Decorin is a small leucine-rich proteoglycan of the extracellular matrix, and the target here is a segment of it from the fish group Clupeocephala. The site spans an aromatic loop near the segment's N-terminus, a short strand, and the loops and helical turns that follow. The binder is a nanobody of 125 residues.

Target sequence: MSHLSYFFRRLGLSYNEISSVENGTLANVPHLRELHLDNNALTTVPAGLSDHKYIQVVYLHTNKISAVGTGDFCPPGLNHKKAMYSGISLFGNPVPYWEVQPITFRCVFDRSAIQLGNYRKK

Starting nanobody: QVQLVESGGGSVQAGGSLRLSCAASGSTSSIYQMGWFRQAPGKEREGVAALINKTGIPYYADSVKGRFTVSLDNAKNTVYLQMNSLKPEDTALYYCAAQRLYVSSTGTISVQTYWGQGTQVTVSA

In silico complex, binder last:
């Protein structure tokens, strides 16, 4: 049985006009594996992803995110306890891809799992 | 706030049946999904059966498919677990869980998971 579809491990919140995720929300779902927040109105990457031990898939494409910090997805240094991301999508955001430092994605399984896509200035 | 109260646990011989109930109270209109988990001594808690509240669509662990049925009574905000053809391996503390999804008027989301205290199921050979 695939580990990606087990009990309370996926939140599908696409197309909900969501503008932010309340701080502490991801700590309340510590066993989450997949978070789908694409096609919303987020202006920042949700807090708590870097501290989340088990999350592997985060869809954030087609939002209003304008910057991605080096600590938004991955904790500093070596992370012996955090699962590697297998999918992060950020395409369709006004984030300039050339400003996203490579170290931002230091905890990903494979670089092909990261989808930055085209920059949208407006 | 969501409160969960389980009932229906007990002892039964292998091959027998039990029906667990979990009544939800409080902010129940925002419950996204409900389900059952179990934990045997010395083992990690595992999911058993759950459903998406709006659709009633259930899903099951492989070890219980065909033997257990999860269902929801929306009017009573009560989820049930019908357990048939019970085996000694089903012996565990069974927990009800509910995941609440709240979206504010400004578009801010929060998610919380609530757990019951658990009800013991013991299946003797």
């Amino acid at each position: 049985m695939s580990h990606l579809s087990y009990f309370f491990r996926r939140l599908g919140l696409s197309y909900n006009e969501i503008s932010s995720v309340e701080n502490g929300t991801l700590a309340n779902v510590p066993h989450l594996r997949e978070l789908h927040l694409d096609n919303n109105a987020l202006t920042t990457v949700p807090a708590g992803l870097s501290d989340h031990k088990y999350i592997q898939v985060v869809y954030l494409h087609t939002n209003k995110i304008s910057a991605v910090g080096t600590g938004d997805f991955c904790p500093p240094g070596l992370n012996h306890k955090k699962a590697m991301y297998s999918g992060i999508s950020l395409f369709g955001n006004p984030v300039p891809y050339w400003e996203v430092q490579p170290i931002t994605f230091r905890c990903v399984f494979d670089r092909s799992a990261i989808q930055l896509g085209n920059y949208r200035k407006k | 706030q969501v409160q969960l109260v389980e009932s229906g646990g007990g002892s039964v011989q292998a091959g027998g049946s039990l029906r667990l109930s979990c009544a939800a109270s409080g902010s129940t209109s925002s419950i996204y999904q409900m389900g059952w988990f179990r934990q045997a001594p010395g083992k990690e808690r595992e999911g058993v059966a759950a459903l998406i509240n709006k659709t009633g669509i259930p899903y099951y662990a492989d070890s219980v498919k065909g033997r257990f049925t999860v269902s929801l009574d929306n009017a009573k905000n009560t989820v049930y677990l019908q357990m048939n053809s019970l085996k000694p391996e089903d012996t565990a503390l069974y927990y009800c869980a509910a995941q609440r999804l709240y979206v504010s008027s400004t578009g801010t989301i929060s998610v919380q998971t609530y757990w019951g205290q658990g009800t013991q199921v013991t299946v003797s050979a």

Numbering runs sequentially along each chain, with no antibody scheme, and residues belong to the nanobody unless marked as the target's. All structures and effects described here are model-based predictions, untested by experiment.

In the starting model, target F7 and F8 rest against the body of the nanobody: Q33, F37, A50, Y59, A61, A97, Q99 and T113. Y32 meets target L11, and L101 meets target L13. CDR3 residues 106 to 111 run along target I18 to V29, held by backbone hydrogen bonds and side-chain packing. Each variant is built on and compared with the current lead, initially this starting design.

With A50I in CDR2, the modelled interface deteriorates, and the substitution is dropped. Alanine touches target F7, while isoleucine also reaches target Y6 and F8. However, Y59 loses its own contact with target F7, which suggests that the branched side chain crowds an existing fit.

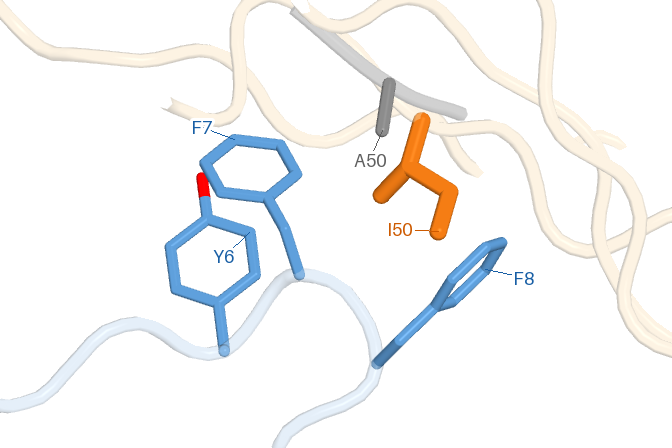
A50I beside target Y6, F7 and F8, with the old side chain in gray, the new one in orange and target residues in blue. Only one of the repeated predictions is pictured each time, with dashes for its possible hydrogen bonds; some don't hold up in repeat predictions, and the text doesn't count them.

Combining M34D with L101W leaves the modelled interface essentially unchanged. Residue 34 only grazes target F8 in either form. Tryptophan extends the reach of position 101 from target L13 to L11, T25 and V29, and other contacts appear, including a hydrogen bond from Q33 to the target R10 backbone. Losses may offset these gains: S110 and V111 give up hydrogen bonds to target E22 and N28, respectively. Neither substitution is kept.

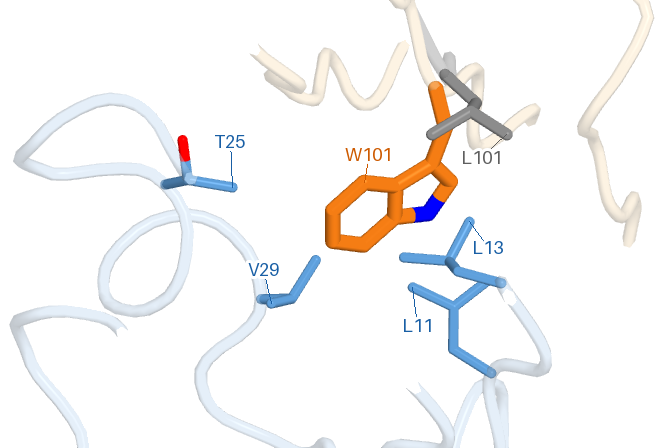
L101W with target L11, L13, T25 and V29.

When Q33M and M34I are made together in CDR1, the modelled interface deteriorates sharply. In the current lead, Q33 lies against target F8 and M34 hardly reaches it. The variant cannot be placed reliably on the target, so there are no new contacts to explain the result, and the pair is discarded.

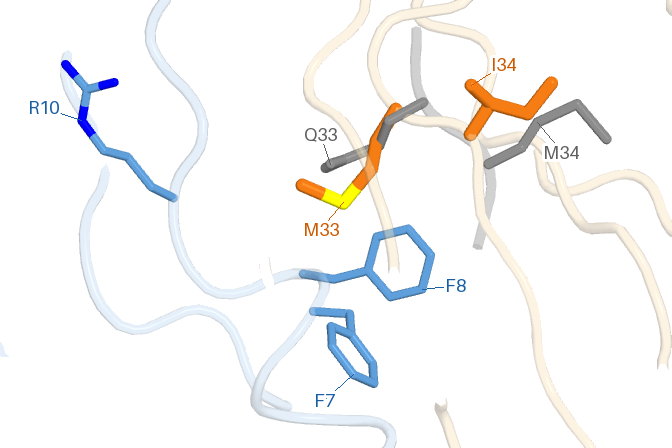
Q33M and M34I near target F7, F8 and R10.

Y32L with Q99I makes no appreciable difference to the modelled interface. Leucine keeps the tyrosine's contact with target L11 and adds target L13, while isoleucine takes the glutamine's place against target F8. Both plausibly suit these nonpolar partners, although V111 parts from target V29. The current lead stays.

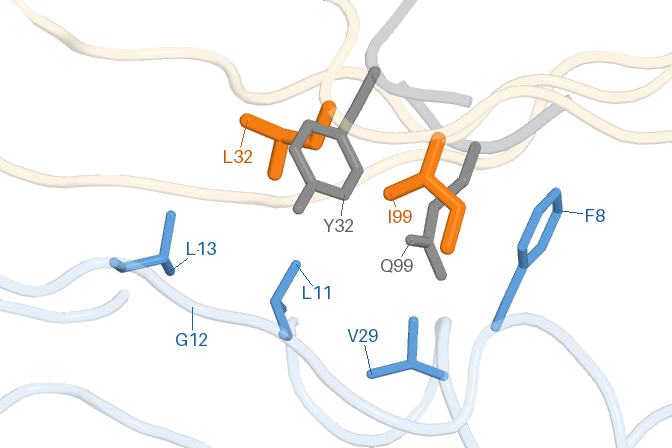
Y32L and Q99I among target F8, L11, G12, L13 and V29.

The next variant carries Q33D and G107Y, and its modelled interface deteriorates. Aspartate still touches target F8. Tyrosine preserves the glycine's backbone pairing with target S19 and adds packing against target E17 and I18. These contacts do not explain the decline, though a short, charged side chain beside a phenyl ring may be costly to desolvate. Both substitutions are set aside.

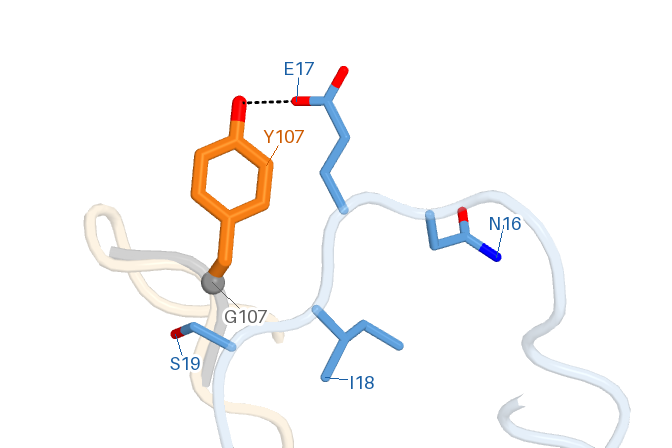
G107Y alongside target N16, E17, I18 and S19.

G35N is paired with S110I, and the modelled interface deteriorates severely. G35 originally sits at the edge of contact with target F8, and S110 hydrogen-bonds to target E22. No dependable binding geometry emerges for the variant, which is dropped. Asparagine may not fit where glycine does, and isoleucine lacks the serine's hydroxyl, but their effects cannot be separated.

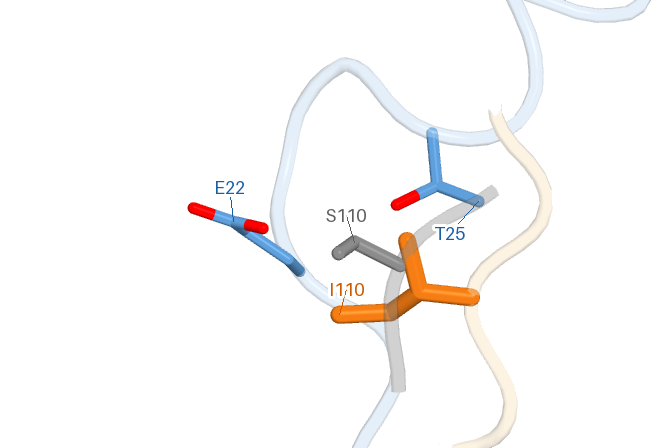
S110I near target E22 and T25, with the variant superimposed on the earlier design's pose.

After T108V and V111I, the modelled interface is about the same. Valine at 108 stays against target E22 but cannot make the threonine's hydrogen bond to target S20. Isoleucine at 111 retains target T25, N28 and V29 as partners while losing target L11. The lost contacts appear dispensable in this combination, but the pair is not adopted.

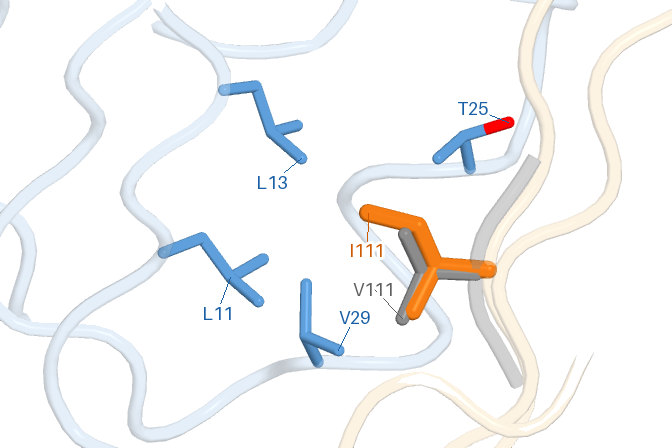
V111I with target L11, L13, T25 and V29.

With Q99V alone, the modelled interface holds steady. Valine leans on target F8 just as glutamine does, suggesting that this contact has no need of the amide group. The current lead retains Q99.

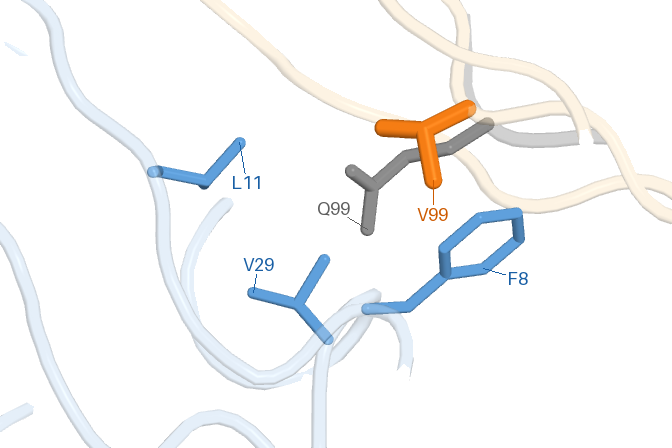
Q99V near target F8, L11 and V29.

Introducing S110F and V111N causes the modelled interface to deteriorate greatly. Phenylalanine loses the serine's hold on target E22 and finds no stable partner. Asparagine keeps only target V29 from the valine's contacts, and its polar amide is probably ill suited to that largely nonpolar patch. The nanobody shifts, and the backbone hydrogen bonds from T106 and G107 to target S19 disappear. The variant is discarded.

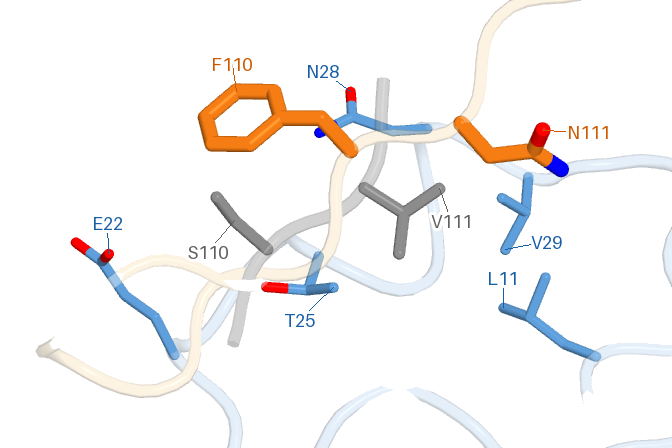
S110F and V111N with target L11, E22, T25, N28 and V29.

For Y59F with I109G, the modelled interface deteriorates, and neither is retained. The ring at 59 still meets target F7. Glycine at 109 maintains the backbone pairing with target S20 and E22 but has no side chain to cover target I18 and V21. That lost hydrophobic packing is the likelier cause, although the missing tyrosine hydroxyl could also matter.

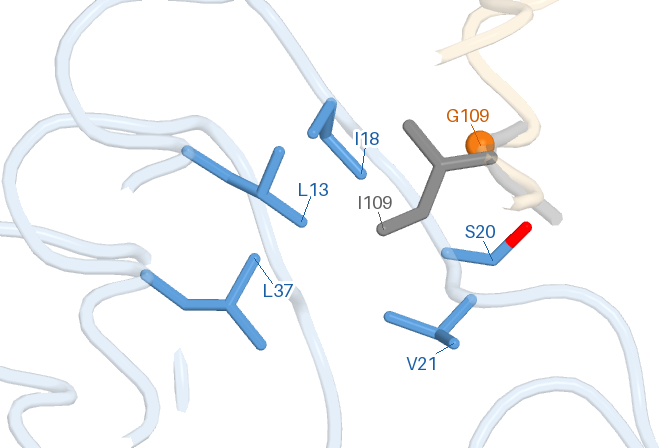
I109G facing target L13, I18, S20, V21 and L37.

G107R and T113I come next, and the modelled interface improves. Arginine keeps the backbone pairing with target S19, lies against target I18 and hydrogen-bonds to the backbone of target N16 and E17. A long side chain tipped with hydrogen-bond donors is a plausible match for a loop with exposed carbonyls. At 113, the threonine's contact with target F8 gives way to a nonpolar contact with target V29. Either substitution could be responsible, and both enter the current lead.

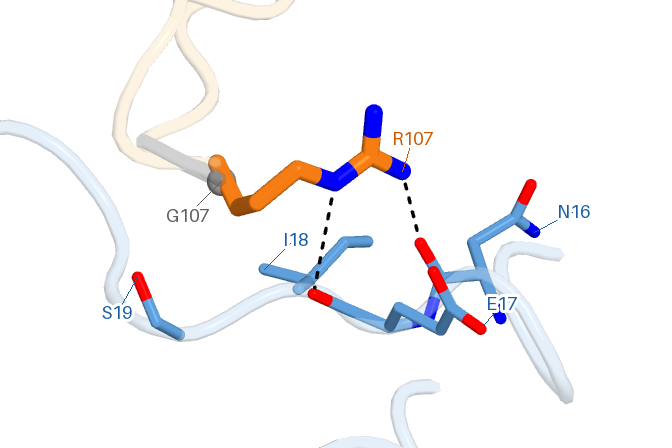
G107R alongside target N16, E17, I18 and S19.

On this background, Q99L with V111I leaves the modelled interface much as it is. Leucine, like glutamine, touches target F8. Isoleucine exchanges packing against target T25 for a backbone hydrogen bond to it, while backbone bonding from T106 and R107 to target S19 is reduced. The changes seem to balance, and the pair is not carried forward.

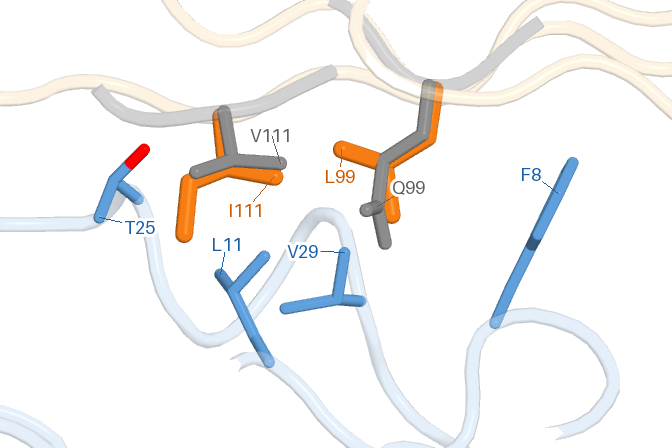
Q99L and V111I with target F8, L11, T25 and V29.

V111F on its own produces no clear change in the modelled interface. The ring retains the valine's partners and also reaches target L13, L26 and L35, but again some backbone bonding to target S19 is lost. Extra bulk here may come at the expense of the fit farther along CDR3. V111 stays.

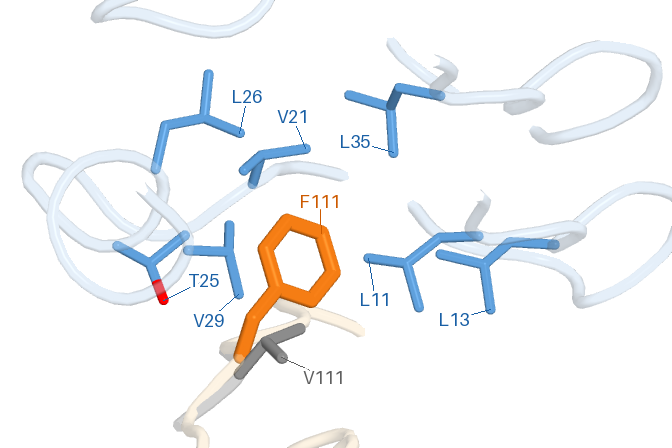
V111F among target L11, L13, V21, T25, L26, V29 and L35.

With Q99Y and Q112Y, the modelled interface deteriorates. Y99 replaces simple packing against target F8 with hydrogen bonds to that residue's backbone and to target H31, and it touches target V29. Position 112 remains peripheral. Meanwhile F37 and A61 lose target F7, and R107 loses target I18, so accommodating the rings may disturb packing at both ends of the site. The current lead is unchanged.

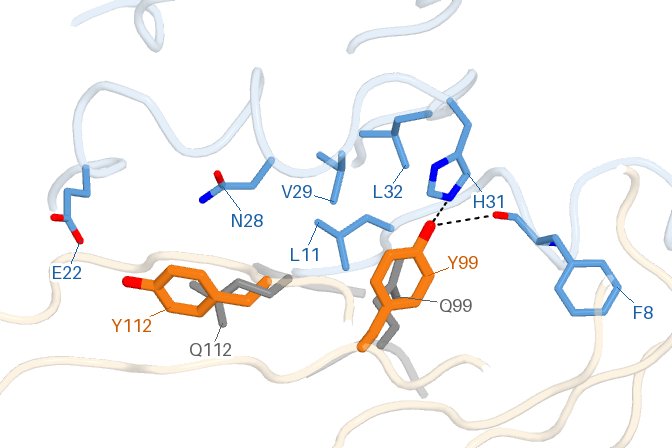
Q99Y and Q112Y with target F8, E22, N28, V29 and H31.

When Q33E accompanies Q99L, the modelled interface improves. Glutamate stays against target F8 and adds a hydrogen bond to its backbone, while leucine now bridges target F8 and V29. Glutamate's extra length may let it reach a backbone partner that the earlier aspartate does not. Since Q99L has so far appeared only in pairs, its share remains uncertain. This variant becomes the current lead.

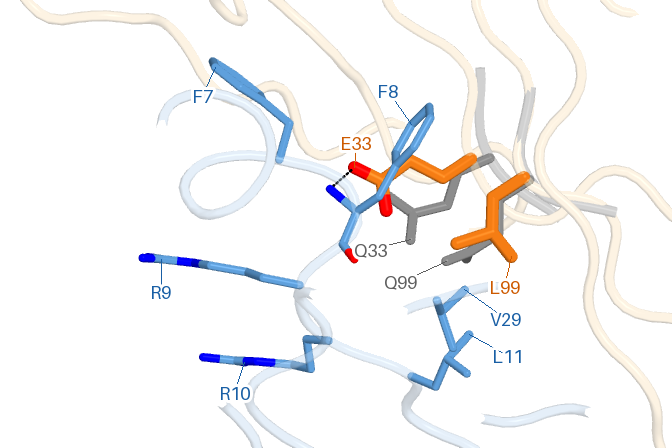
Q33E and Q99L near target F7, F8, R9, R10, L11 and V29.

Under L99Y and L101I, the modelled interface deteriorates steeply. Tyrosine keeps the leucine's partners and adds target L11, and residue 101 moves from target L13 to L11 as well. Y32 loses its contacts with target L11 and the target G12 backbone, and E33 loses its hydrogen bond to target F8. The new side chains may be crowding Y32 out, and neither is kept.

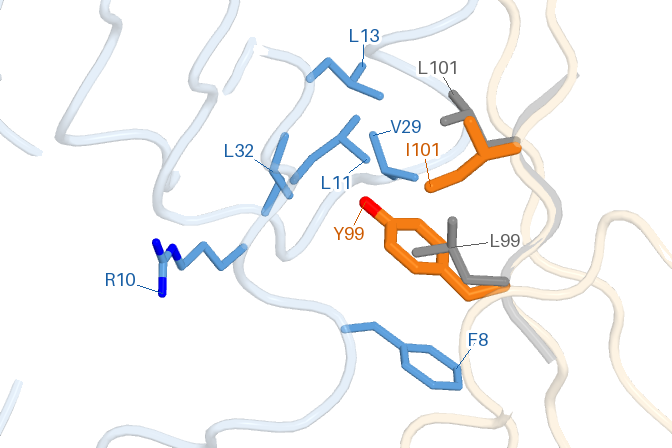
L99Y and L101I with target F8, R10, L11, L13, V29 and L32.

With the single substitution L101V, the modelled interface improves. Valine still touches target L13, so the differences lie elsewhere: L99 gains target L11, R107 settles against target S19, and Q112 meets target N28, although E33 loses its hydrogen bond to target F8. The shorter side chain may allow the surrounding loop to sit closer. V101 joins the current lead.

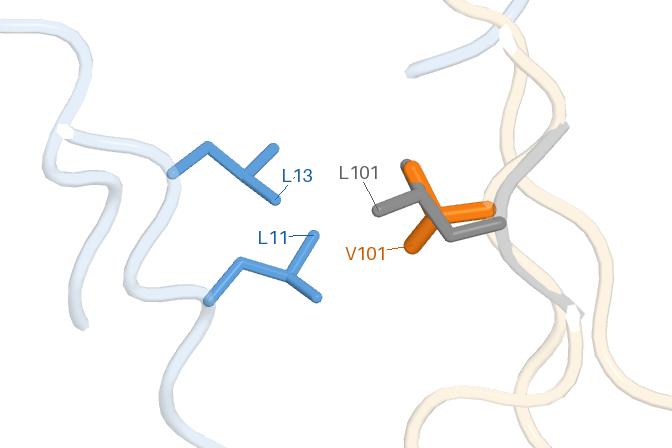
L101V beside target L11 and L13.

Y32D is combined with S110A, and the modelled interface deteriorates. Alanine retains the serine's packing against target E22. Aspartate, however, gives up the tyrosine's contact with target L11 and its hydrogen bond to target G12, touching target H3 instead. Some backbone bonding to target S19 returns, but F37, Y59 and A61 lose contacts with target L4, F8 and F7, respectively. Removing the ring from the target's strand is the more plausible cause, and both substitutions are dropped.

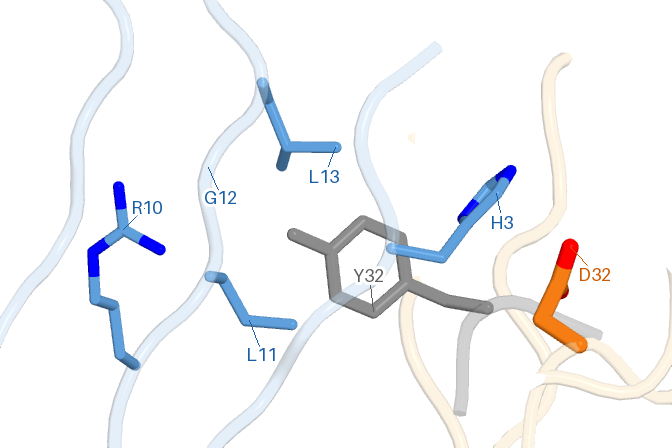
Y32D with target H3, R10, L11, G12 and L13.

The best design overall carries Q33E, Q99L, L101V, G107R and T113I. Its modelled interface is greatly improved over the starting one and is predicted with confidence.

Final nanobody: QVQLVESGGGSVQAGGSLRLSCAASGSTSSIYEMGWFRQAPGKEREGVAALINKTGIPYYADSVKGRFTVSLDNAKNTVYLQMNSLKPEDTALYYCAALRVYVSSTRTISVQIYWGQGTQVTVSA

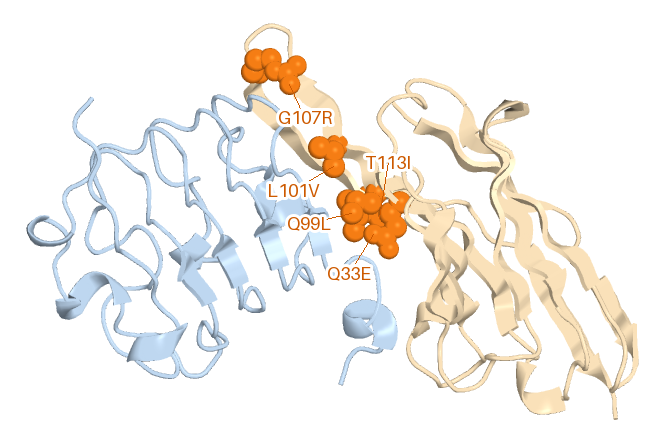
The whole final complex, with decorin in pale blue, the nanobody in pale orange and the side chains that differ from the start as orange spheres.

Against this target, the predictions favor a binder that encloses the aromatic pair at target F7 and F8, using rings at 37 and 59 and small side chains at 50 and 97. For the adjoining nonpolar surface of target L11, L13 and V29, they favor tyrosine at 32 and moderately sized aliphatic residues: L99, V101, V111 and I113. Glutamate at 33 fits beside target F8 in the company of L99.

Along target N16 to E22, the predictions favor intact CDR3 backbone pairing, with a hydrophobic side chain at 109 covering target I18 and V21, an arginine at 107 reaching the loop's backbone, and a small residue such as serine at 110.

Added bulk at 50 is disfavored. So are tyrosine at 99, large hydrophobic residues at 110, aspartate at 32 or 33, asparagine at 35 or 111, glycine at 109 and the Q33M and M34I combination, although that evidence comes only from paired substitutions. Large rings at 101 or 111 touch more of the target without a predicted benefit, so new contacts are best weighed against those they displace.